A death-on-curing toxin and the antibody surface that reads it: a residue-by-residue review

The surface this antibody covers is mostly helical and strongly mixed in character. Arginines stand close to a glutamate and a pair of glutamines, an oily patch of leucine, isoleucine and phenylalanine lies beside them, and serines, a tryptophan and histidines fill in the rest. The target is a type II toxin-antitoxin system toxin of the death-on-curing family, from Eubacteriales. Structures and binding effects here are all predicted; none come from measurements. The binder is an antibody Fv, and residues are counted sequentially along each chain, not by an antibody scheme.

Target sequence: MINLTLEEVLLLHEKLLNITDGLAGTRDLGLLESALYGVLQGFGNEEAYPTPEQRAARLAFSITQNHPFLDGNKRTAMLVMLMTLRLNQVQIRYSQQELIRLGFSVADGSLGYEGILNWINHHKLQGSDG

Starting antibody, heavy and light: VH: EVQLVESGGGLIQPGGSLRLSCAASGLTISDGDMSWVRQAPGKGLEWVSVIFDHGTTHYADSVKGRFTISRDNSKNTLYLQMNSLRAEDTAVYYCARLHGDEDSWGQGTLVTVSS VL: DIQMTQSPSSLSASVGDRVTITCQASQDNDNTLNWYQQKPGKAPKLLIYDANNLQTGVPSRFSGSGSGTDFTFTISSLQPEDIATYYCQQGGPDSDTFGQGTRLEIK

The predicted pose of the binder on its target:
Amino acid sequence: MINLTLEEVLLLHEKLLNITDGLAGTRDLGLLESALYGVLQGFGNEEAYPTPEQRAARLAFSITQNHPFLDGNKRTAMLVMLMTLRLNQVQIRYSQQELIRLGFSVADGSLGYEGILNWINHHKLQGSDG
Amino acid sequence: EVQLVESGGGLIQPGGSLRLSCAASGLTISDGDMSWVRQAPGKGLEWVSVIFDHGTTHYADSVKGRFTISRDNSKNTLYLQMNSLRAEDTAVYYCARLHGDEDSWGQGTLVTVSS
Amino acid sequence: DIQMTQSPSSLSASVGDRVTITCQASQDNDNTLNWYQQKPGKAPKLLIYDANNLQTGVPSRFSGSGSGTDFTFTISSLQPEDIATYYCQQGGPDSDTFGQGTRLEIK
Repeated sequence: MINLTLEEVLLLHEKLLNITDGLAGTRDLGLLESALYGVLQGFGNEEAYPTPEQRAARLAFSITQNHPFLDGNKRTAMLVMLMTLRLNQVQIRYSQQELIRLGFSVADGSLGYEGILNWINHHKLQGSDG
Repeated sequence: EVQLVESGGGLIQPGGSLRLSCAASGLTISDGDMSWVRQAPGKGLEWVSVIFDHGTTHYADSVKGRFTISRDNSKNTLYLQMNSLRAEDTAVYYCARLHGDEDSWGQGTLVTVSS
Repeated sequence: DIQMTQSPSSLSASVGDRVTITCQASQDNDNTLNWYQQKPGKAPKLLIYDANNLQTGVPSRFSGSGSGTDFTFTISSLQPEDIATYYCQQGGPDSDTFGQGTRLEIK
């Protein structure tokens, strides 16, 4: 399983904010570390998030809710989700509007971790999940 | 081939109710957002309602509180329950998937609200 | 709801002309603006999605441009089969608003 590092997420955020003219920078680096570290958690021999889909969903949820950046938390959370899926060869199909709606639903609290996971699984390309 | 087929339109008096159906084949209605769009005779397109793939619904202000969008995933069918109908609701009603590169529309079903 | 203001409401042009239609949104929604063509008695057909992406099977004479709240639809060389009404549409976080339409005729 390939995971994004803290440095890679910071770079993605910086690139995103340059494109969108947003304010770059972190509000609380510890909250970002907490989100990234949280997807590696387990108990005994069981990982809490053993599939790329579960890790991507948890990252999207945690970055959005932890609000670690000054700006672009929702968009960064979605980008980290997408990159995590791509790096682990999970292919999804979605429109830009569908992604925006997902990010908004997570940010306003109407959709949680399970909802994000279901969204990922419903948007998998035919044959990604067999 | 994707096919969306609307039904349930007809003539109704003001204050009445109708339920529109949209039967889908070639696509799964729960795999993306589904919308109702209407077009009054000689007028432009007007969005009515959307149900997201994860089930959240939204409505145009003109129909809020009167119309309810829903779906039955086991029948692959989208619904629009229309209550307290008014003359200004007279239109052809389309079901559609409107986002990204998707271009799926039904043929429309006519609803006429007239005393 | 996002309000969409489309201009002009009607347009007459000759075969071979360049045609331009504009759409202004009341809010920026990350360039999720689409352009549809509707011929009489038919459902609308998607031409351009997300401001500037040409739908599969749509002729290259059609294009879209713009960003933020100001968008432009262009037919580079008008053909007889392009007689239709054209709509901009933008899906917001909670809506799928359409412009009022532009009726295009050929002189």

In the starting model, heavy D33 and light D96 form salt bridges with target R101, heavy D101 pairs with target R93, and light D30 pairs with target R75. Heavy D33 and D53 also sit near target E98, a like charge. Light P93 rests on target F104, and the backbones of light G92 and S95 hydrogen-bond to target R101.

The first mutant combines heavy F52→V with light G91→V/D96→S. Heavy F52, in CDR-H2, lies against target R101; light G91 grazes target Q97 and R101; light D96 holds its salt bridge to R101. The predicted effect is strongly negative, and the parent stays. The model settles on no reliable placement, so new contacts cannot be read. All three changes fall around R101, and losing the aromatic ring and the negative charge there is a plausible but unseparated cause.

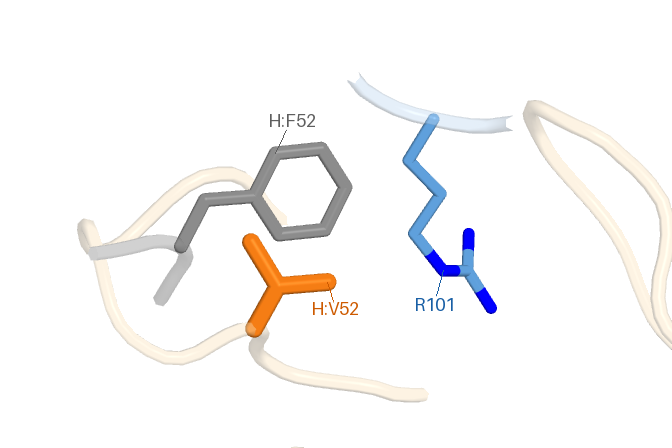
Close-up of heavy F52→V beside target R101, with the old side chain gray, the new one orange and the target's residue blue. These views use one predicted model apiece and draw its polar contacts as dashes; the text follows the consensus of the predictions, so the two can differ.

Heavy H99→E is tested alone. In the parent, this CDR-H3 histidine lies against target Q97 and hydrogen-bonds to R101. The mutant ranks lower, and the parent is kept. E99 now rests on target E98, while light T32 and the backbone of light G92 lose their hydrogen bonds to Q97. Putting one acid beside another probably costs more than it returns in this setting.

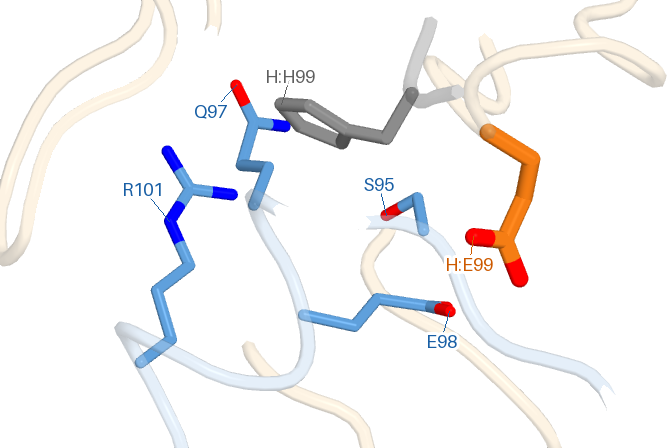
Close-up of heavy H99→E with target S95, Q97, E98 and R101.

The next mutant carries heavy V50→I and light D30→Y/D96→S. Heavy V50 only grazes target R101. Light D30, in CDR-L1, pairs with target R75, lies on I100 and hydrogen-bonds to Q96 through its backbone; light D96 pairs with R101. The calculation strongly disfavors the trio, so the parent is unchanged. No dependable pose emerges. Two acids facing arginines disappear at once, which may matter, though their shares cannot be told apart.

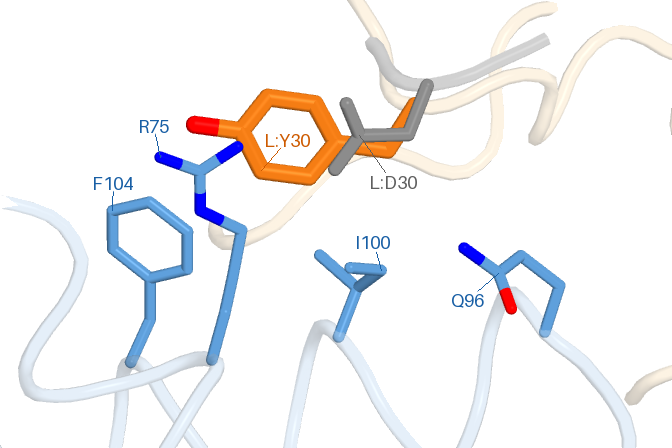
Close-up of light D30→Y with target R75, Q96, I100 and F104.

Heavy D31→F/F52→V is joined by light G91→P. Heavy D31, in CDR-H1, lightly meets target H122 and H123; heavy F52 covers R101, and light G91 skims Q97 and R101. This mutant ranks far lower and is not carried forward. Its placement is again unresolved, so the contacts explain nothing directly; losing the ring over R101 is one possible contributor.

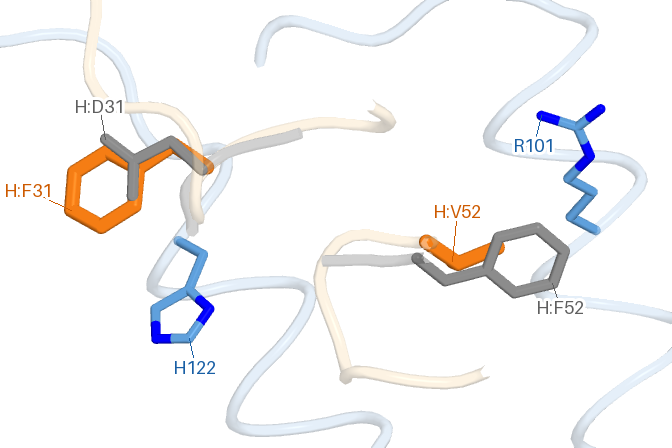
Close-up of heavy D31→F and F52→V with target R101 and H122.

Another mutant pairs heavy G100→D with light P93→L/S95→P. Heavy G100 brushes target S95, light P93 rests on F104, and light S95 offers a backbone hydrogen bond to R101. The predicted effect is heavily negative, and the parent remains. The pose is uncertain. Proline has no backbone NH to offer and restricts the loop, so light S95→P is a reasonable suspect, but only a suspect.

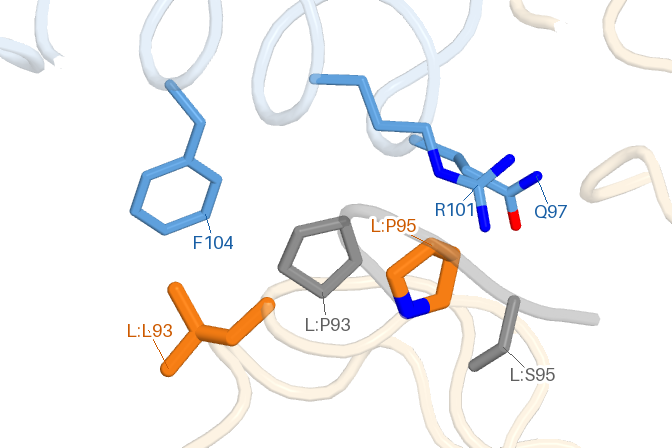
Close-up of light P93→L and S95→P with target Q97, R101 and F104.

Heavy F52→E/H99→T/D101→S changes three heavy-chain contacts: F52 against target R101, H99 against Q97 with a hydrogen bond to R101, and the D101 salt bridge to R93. It is disfavored by the calculation, and the parent stands. E52 still lies against R101, T99 shifts to E98, and S101 keeps only a hydrogen bond to R93. Light D96 gains one to Q97, but heavy D53, heavy H54 and light N29 each lose one, to W119, S105 and Q97. The exchange looks like a net loss of polar contacts, with no single mutation identifiable as the cause.

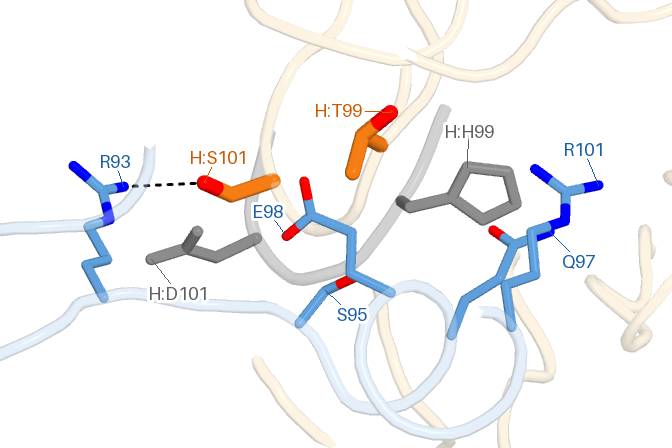
Close-up of heavy H99→T and D101→S with target R93, S95, Q97, E98 and R101.

Heavy D101→Y, in CDR-H3, is made alone, replacing the acid that pairs with target R93. The calculation sees no real difference, so the parent is retained. Y101 spreads over R93, Y94 and S95, and heavy H99 turns toward E98. Heavy D53 gives up its hydrogen bond to W119. The aromatic contact plausibly compensates for the lost salt bridge.

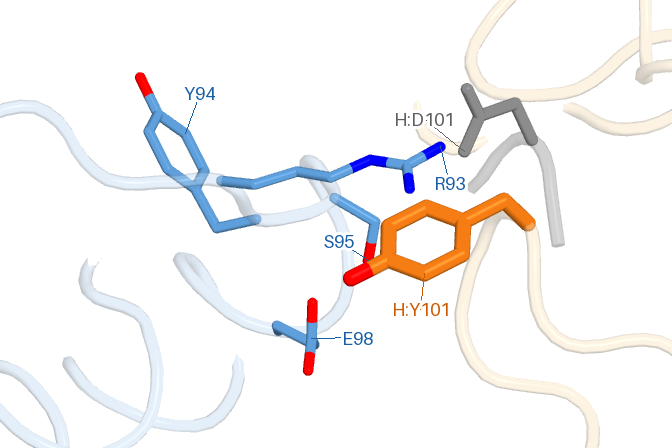
Close-up of heavy D101→Y with target R93, Y94, S95 and E98.

Light N29→D/D30→P/D96→K alters three positions on one chain. N29 hydrogen-bonds to target Q97, D30 pairs with R75 and lies on I100, and D96 pairs with R101. The mutant ranks far lower, leaving the parent in place. No trustworthy pose is available. Lysine at light 96 would set positive against positive at R101, a likely penalty, though the other two mutations cloud the verdict.

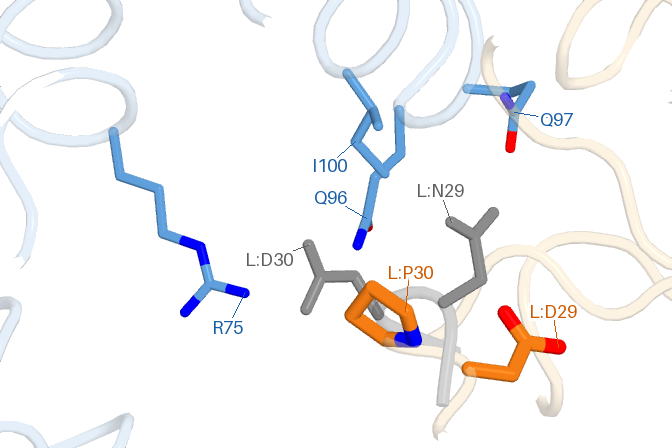
Light N29→D and D30→P laid onto the earlier design's pose, with target R75, Q96, Q97 and I100.

Heavy H54→F/H99→E/G100→Y works on CDR-H2 and CDR-H3 together. H54 hydrogen-bonds to target S105 and rests on L111; H99 meets Q97 and R101; G100 brushes S95. The predicted effect is positive, and this mutant becomes the parent. F54 now covers L102, S105, L111 and W119, Y100 lies on S95, and E99 hydrogen-bonds to S95 and Q97 despite its closeness to E98. Hydrogen bonds from heavy D53, light N29 and light T32 are lost. Added aromatic surface probably helps, but the three mutations share the credit.

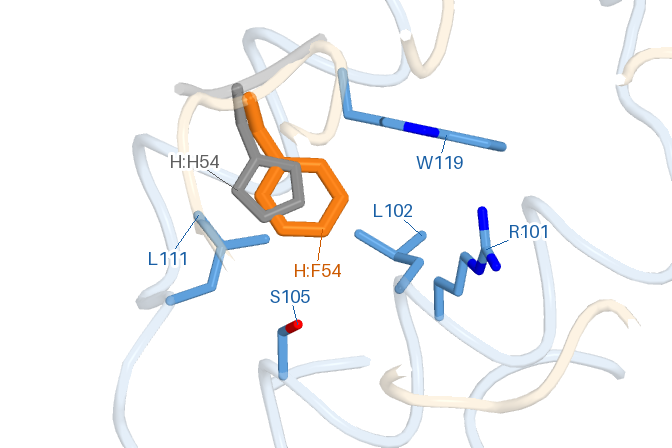
Close-up of heavy H54→F with target R101, L102, S105, L111 and W119.

Heavy F54→L now tests that phenylalanine alone, where it covers target L102, S105, L111 and W119. The mutant ranks far lower, and the parent holds. Its pose is unresolved. Leucine is still oily but smaller and lacks a ring, so the patch appears to want aromatic breadth rather than greasiness alone.

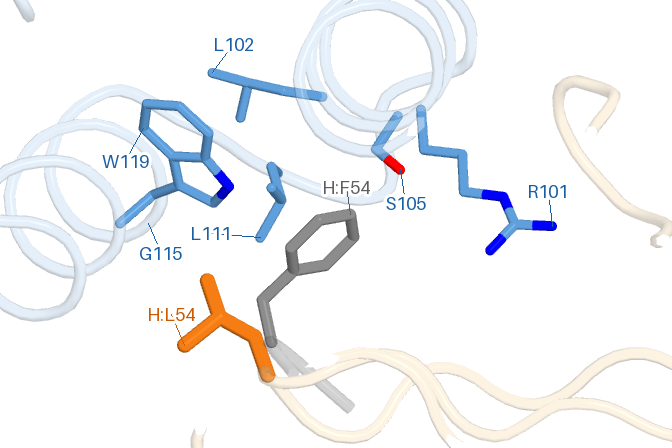
Close-up of heavy F54→L with target R101, L102, S105, L111, G115 and W119.

Heavy D31→V/F52→Y is combined with light G91→S. In this parent, D31 hydrogen-bonds to target H122, F52 lies against R101, and light G91 just reaches Q97 and R101. The calculation disfavors the mutant by a wide margin, so nothing carries over. V31 loses its contact, yet Y52 still covers R101 and S91 gains a hydrogen bond to Q97. The lost polar contact at H122 may contribute, but these contacts do not account for so large a drop.

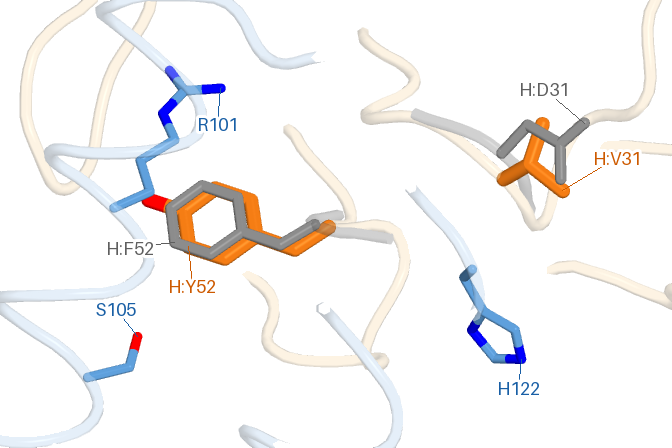
Close-up of heavy D31→V and F52→Y with target R101, S105 and H122.

Heavy D53→S/E99→D and light D30→S form the next mutant. D53 hydrogen-bonds to target H123 near E98; E99 bonds to S95 and Q97; light D30 lies on I100 and reaches Q96 through its backbone. The predicted effect is about neutral, and the parent is kept. S53 and S30 make only light contact, while D99 keeps S95 but not the bond to Q97. Relief of like charge near E98 may offset the lost contacts.

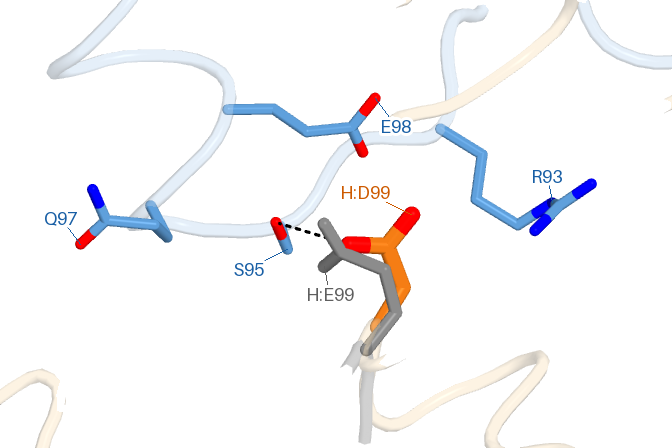
Close-up of heavy E99→D with target R93, S95, Q97 and E98.

Heavy D101→Y returns as a single mutation, now in the parent with F54, E99 and Y100. D101 again pairs with target R93. This time the mutant ranks higher and becomes the parent. Y101 lies against R93 and E98 and hydrogen-bonds to E98. Tyrosine brings both a ring and a hydroxyl, which suits this charged pair; since the same mutation was neutral earlier, its value seems to depend on the surrounding residues.

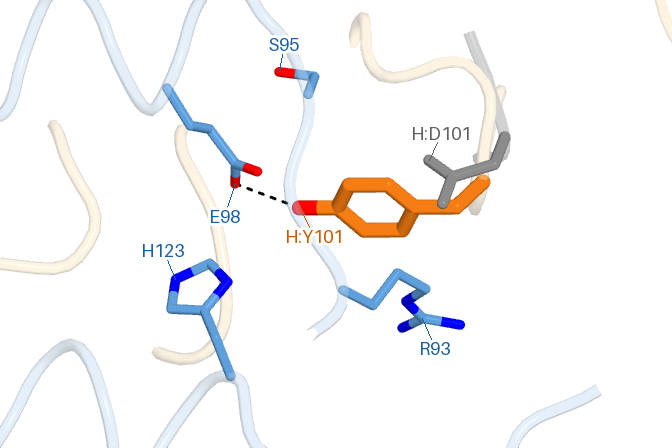
Close-up of heavy D101→Y with target R93, S95, E98 and H123.

Heavy Y101→V is made with light G91→I/D96→E. Y101 covers target R93 and E98, light G91 skims Q97 and R101, and light D96 pairs with R101. The predicted effect is sharply negative; the parent stays. V101 hardly reaches R93, and heavy E99 loses its bond to S95. I91 lies on Q97, and E96 preserves the salt bridge, so lost charge at light 96 is not the explanation. Valine's lack of a ring and hydroxyl is a likelier part of it.

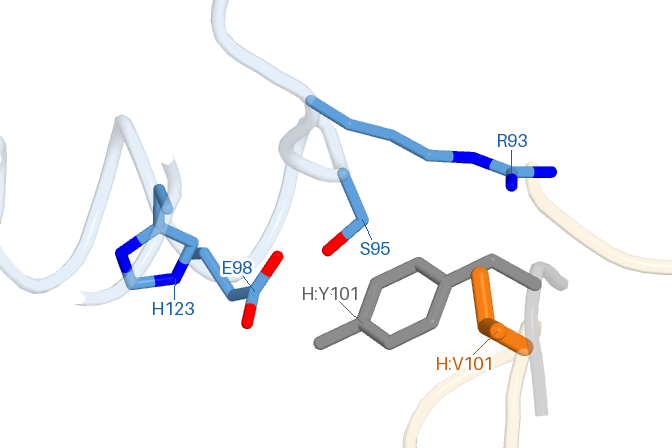
Close-up of heavy Y101→V with target R93, S95, E98 and H123.

Heavy F52→E joins light G91→Y/S95→E. All three sites lie near target R101: F52 against it, G91 lightly touching it and Q97, and light S95 bonding to it through the backbone. The mutant ranks far lower and is dropped. Without a firm pose, the contacts give no reason; added bulk at light 91 could be hard to fit.

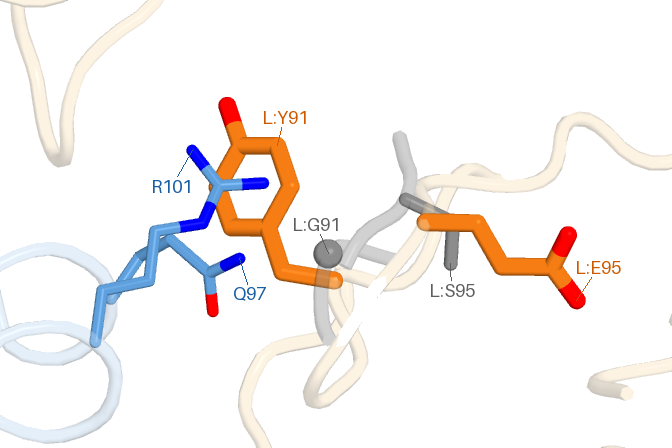
Light G91→Y and S95→E laid onto the earlier design's pose, with target Q97 and R101.

Heavy T56→N/H58→Y/D103→N alters three residues with no lasting target contact in the parent. The calculation favors the mutant, which becomes the parent. N56, in CDR-H2, hydrogen-bonds to target S105 and S110; Y58 comes within light reach of F104, S105 and D108; N103 still touches nothing. The polar match between N56 and the two serines is the clearest likely source of the gain, though it is not isolated.

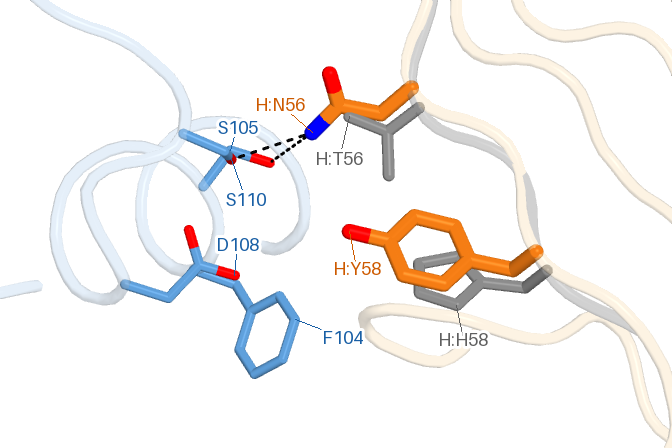
Close-up of heavy T56→N and H58→Y with target F104, S105, D108 and S110.

Heavy Y101→P removes, by itself, the side chain that covers target R93 and E98. It is strongly disfavored by the calculation, and the parent is unchanged. P101 makes no lasting contact, and neighboring L98 and E99 lose hydrogen bonds to Q97, E99 also losing one to S95. Proline lacks tyrosine's ring and hydroxyl, and its rigidity may disturb the loop as well.

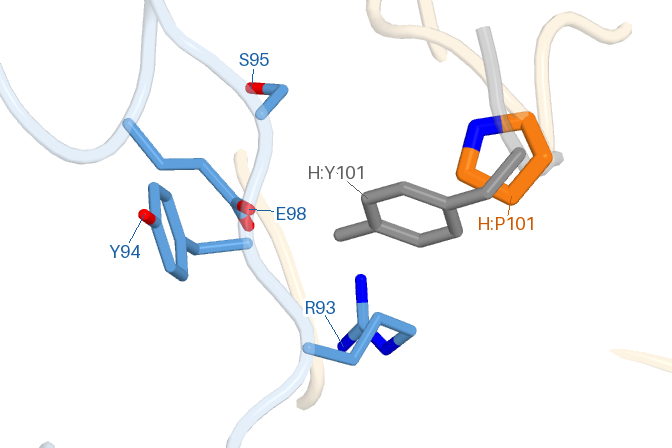
Close-up of heavy Y101→P with target R93, Y94, S95 and E98.

The best design overall is therefore the mutant that added N56, Y58 and N103 to the heavy chain. It differs from the start by H54→F/T56→N/H58→Y/H99→E/G100→Y/D101→Y/D103→N, all heavy, and is predicted to bind far better than the start.

Final antibody, heavy and light: VH: EVQLVESGGGLIQPGGSLRLSCAASGLTISDGDMSWVRQAPGKGLEWVSVIFDFGNTYYADSVKGRFTISRDNSKNTLYLQMNSLRAEDTAVYYCARLEYYENSWGQGTLVTVSS VL: DIQMTQSPSSLSASVGDRVTITCQASQDNDNTLNWYQQKPGKAPKLLIYDANNLQTGVPSRFSGSGSGTDFTFTISSLQPEDIATYYCQQGGPDSDTFGQGTRLEIK

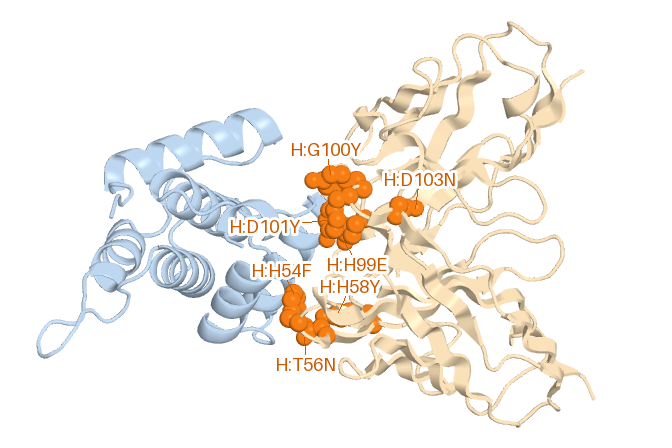
The whole final complex, with the target pale blue, the binder pale orange and the side chains that differ from the start as orange spheres.

What this target wants, as far as the predictions go, is a broad aromatic side chain at heavy 54, over L102, L111 and W119; leucine there is strongly disfavored. Heavy 101 favors tyrosine against R93 and E98 once F54, E99 and Y100 are in place, and proline fails there. A small polar residue at heavy 56 looks useful beside S105 and S110, with asparagine the one example. Heavy E99 needs caution: it hurts alone in the starting design, yet belongs to the better trio with F54 and Y100. Around R101, the predictions favor keeping heavy D33, heavy F52, light D96 and the loop holding light G91 to S95. Every mutant altering F52, G91, S95 or D96 ranks lower, but always with other mutations, so their separate weights are unknown. Light D30 faces R75, though serine there is tolerated in one neutral combination. The patterns to avoid are lost aromatic cover at heavy 54 and 101, proline at heavy 101, and, more tentatively, positive charge facing R101 or extra acid near E98 without compensating contacts.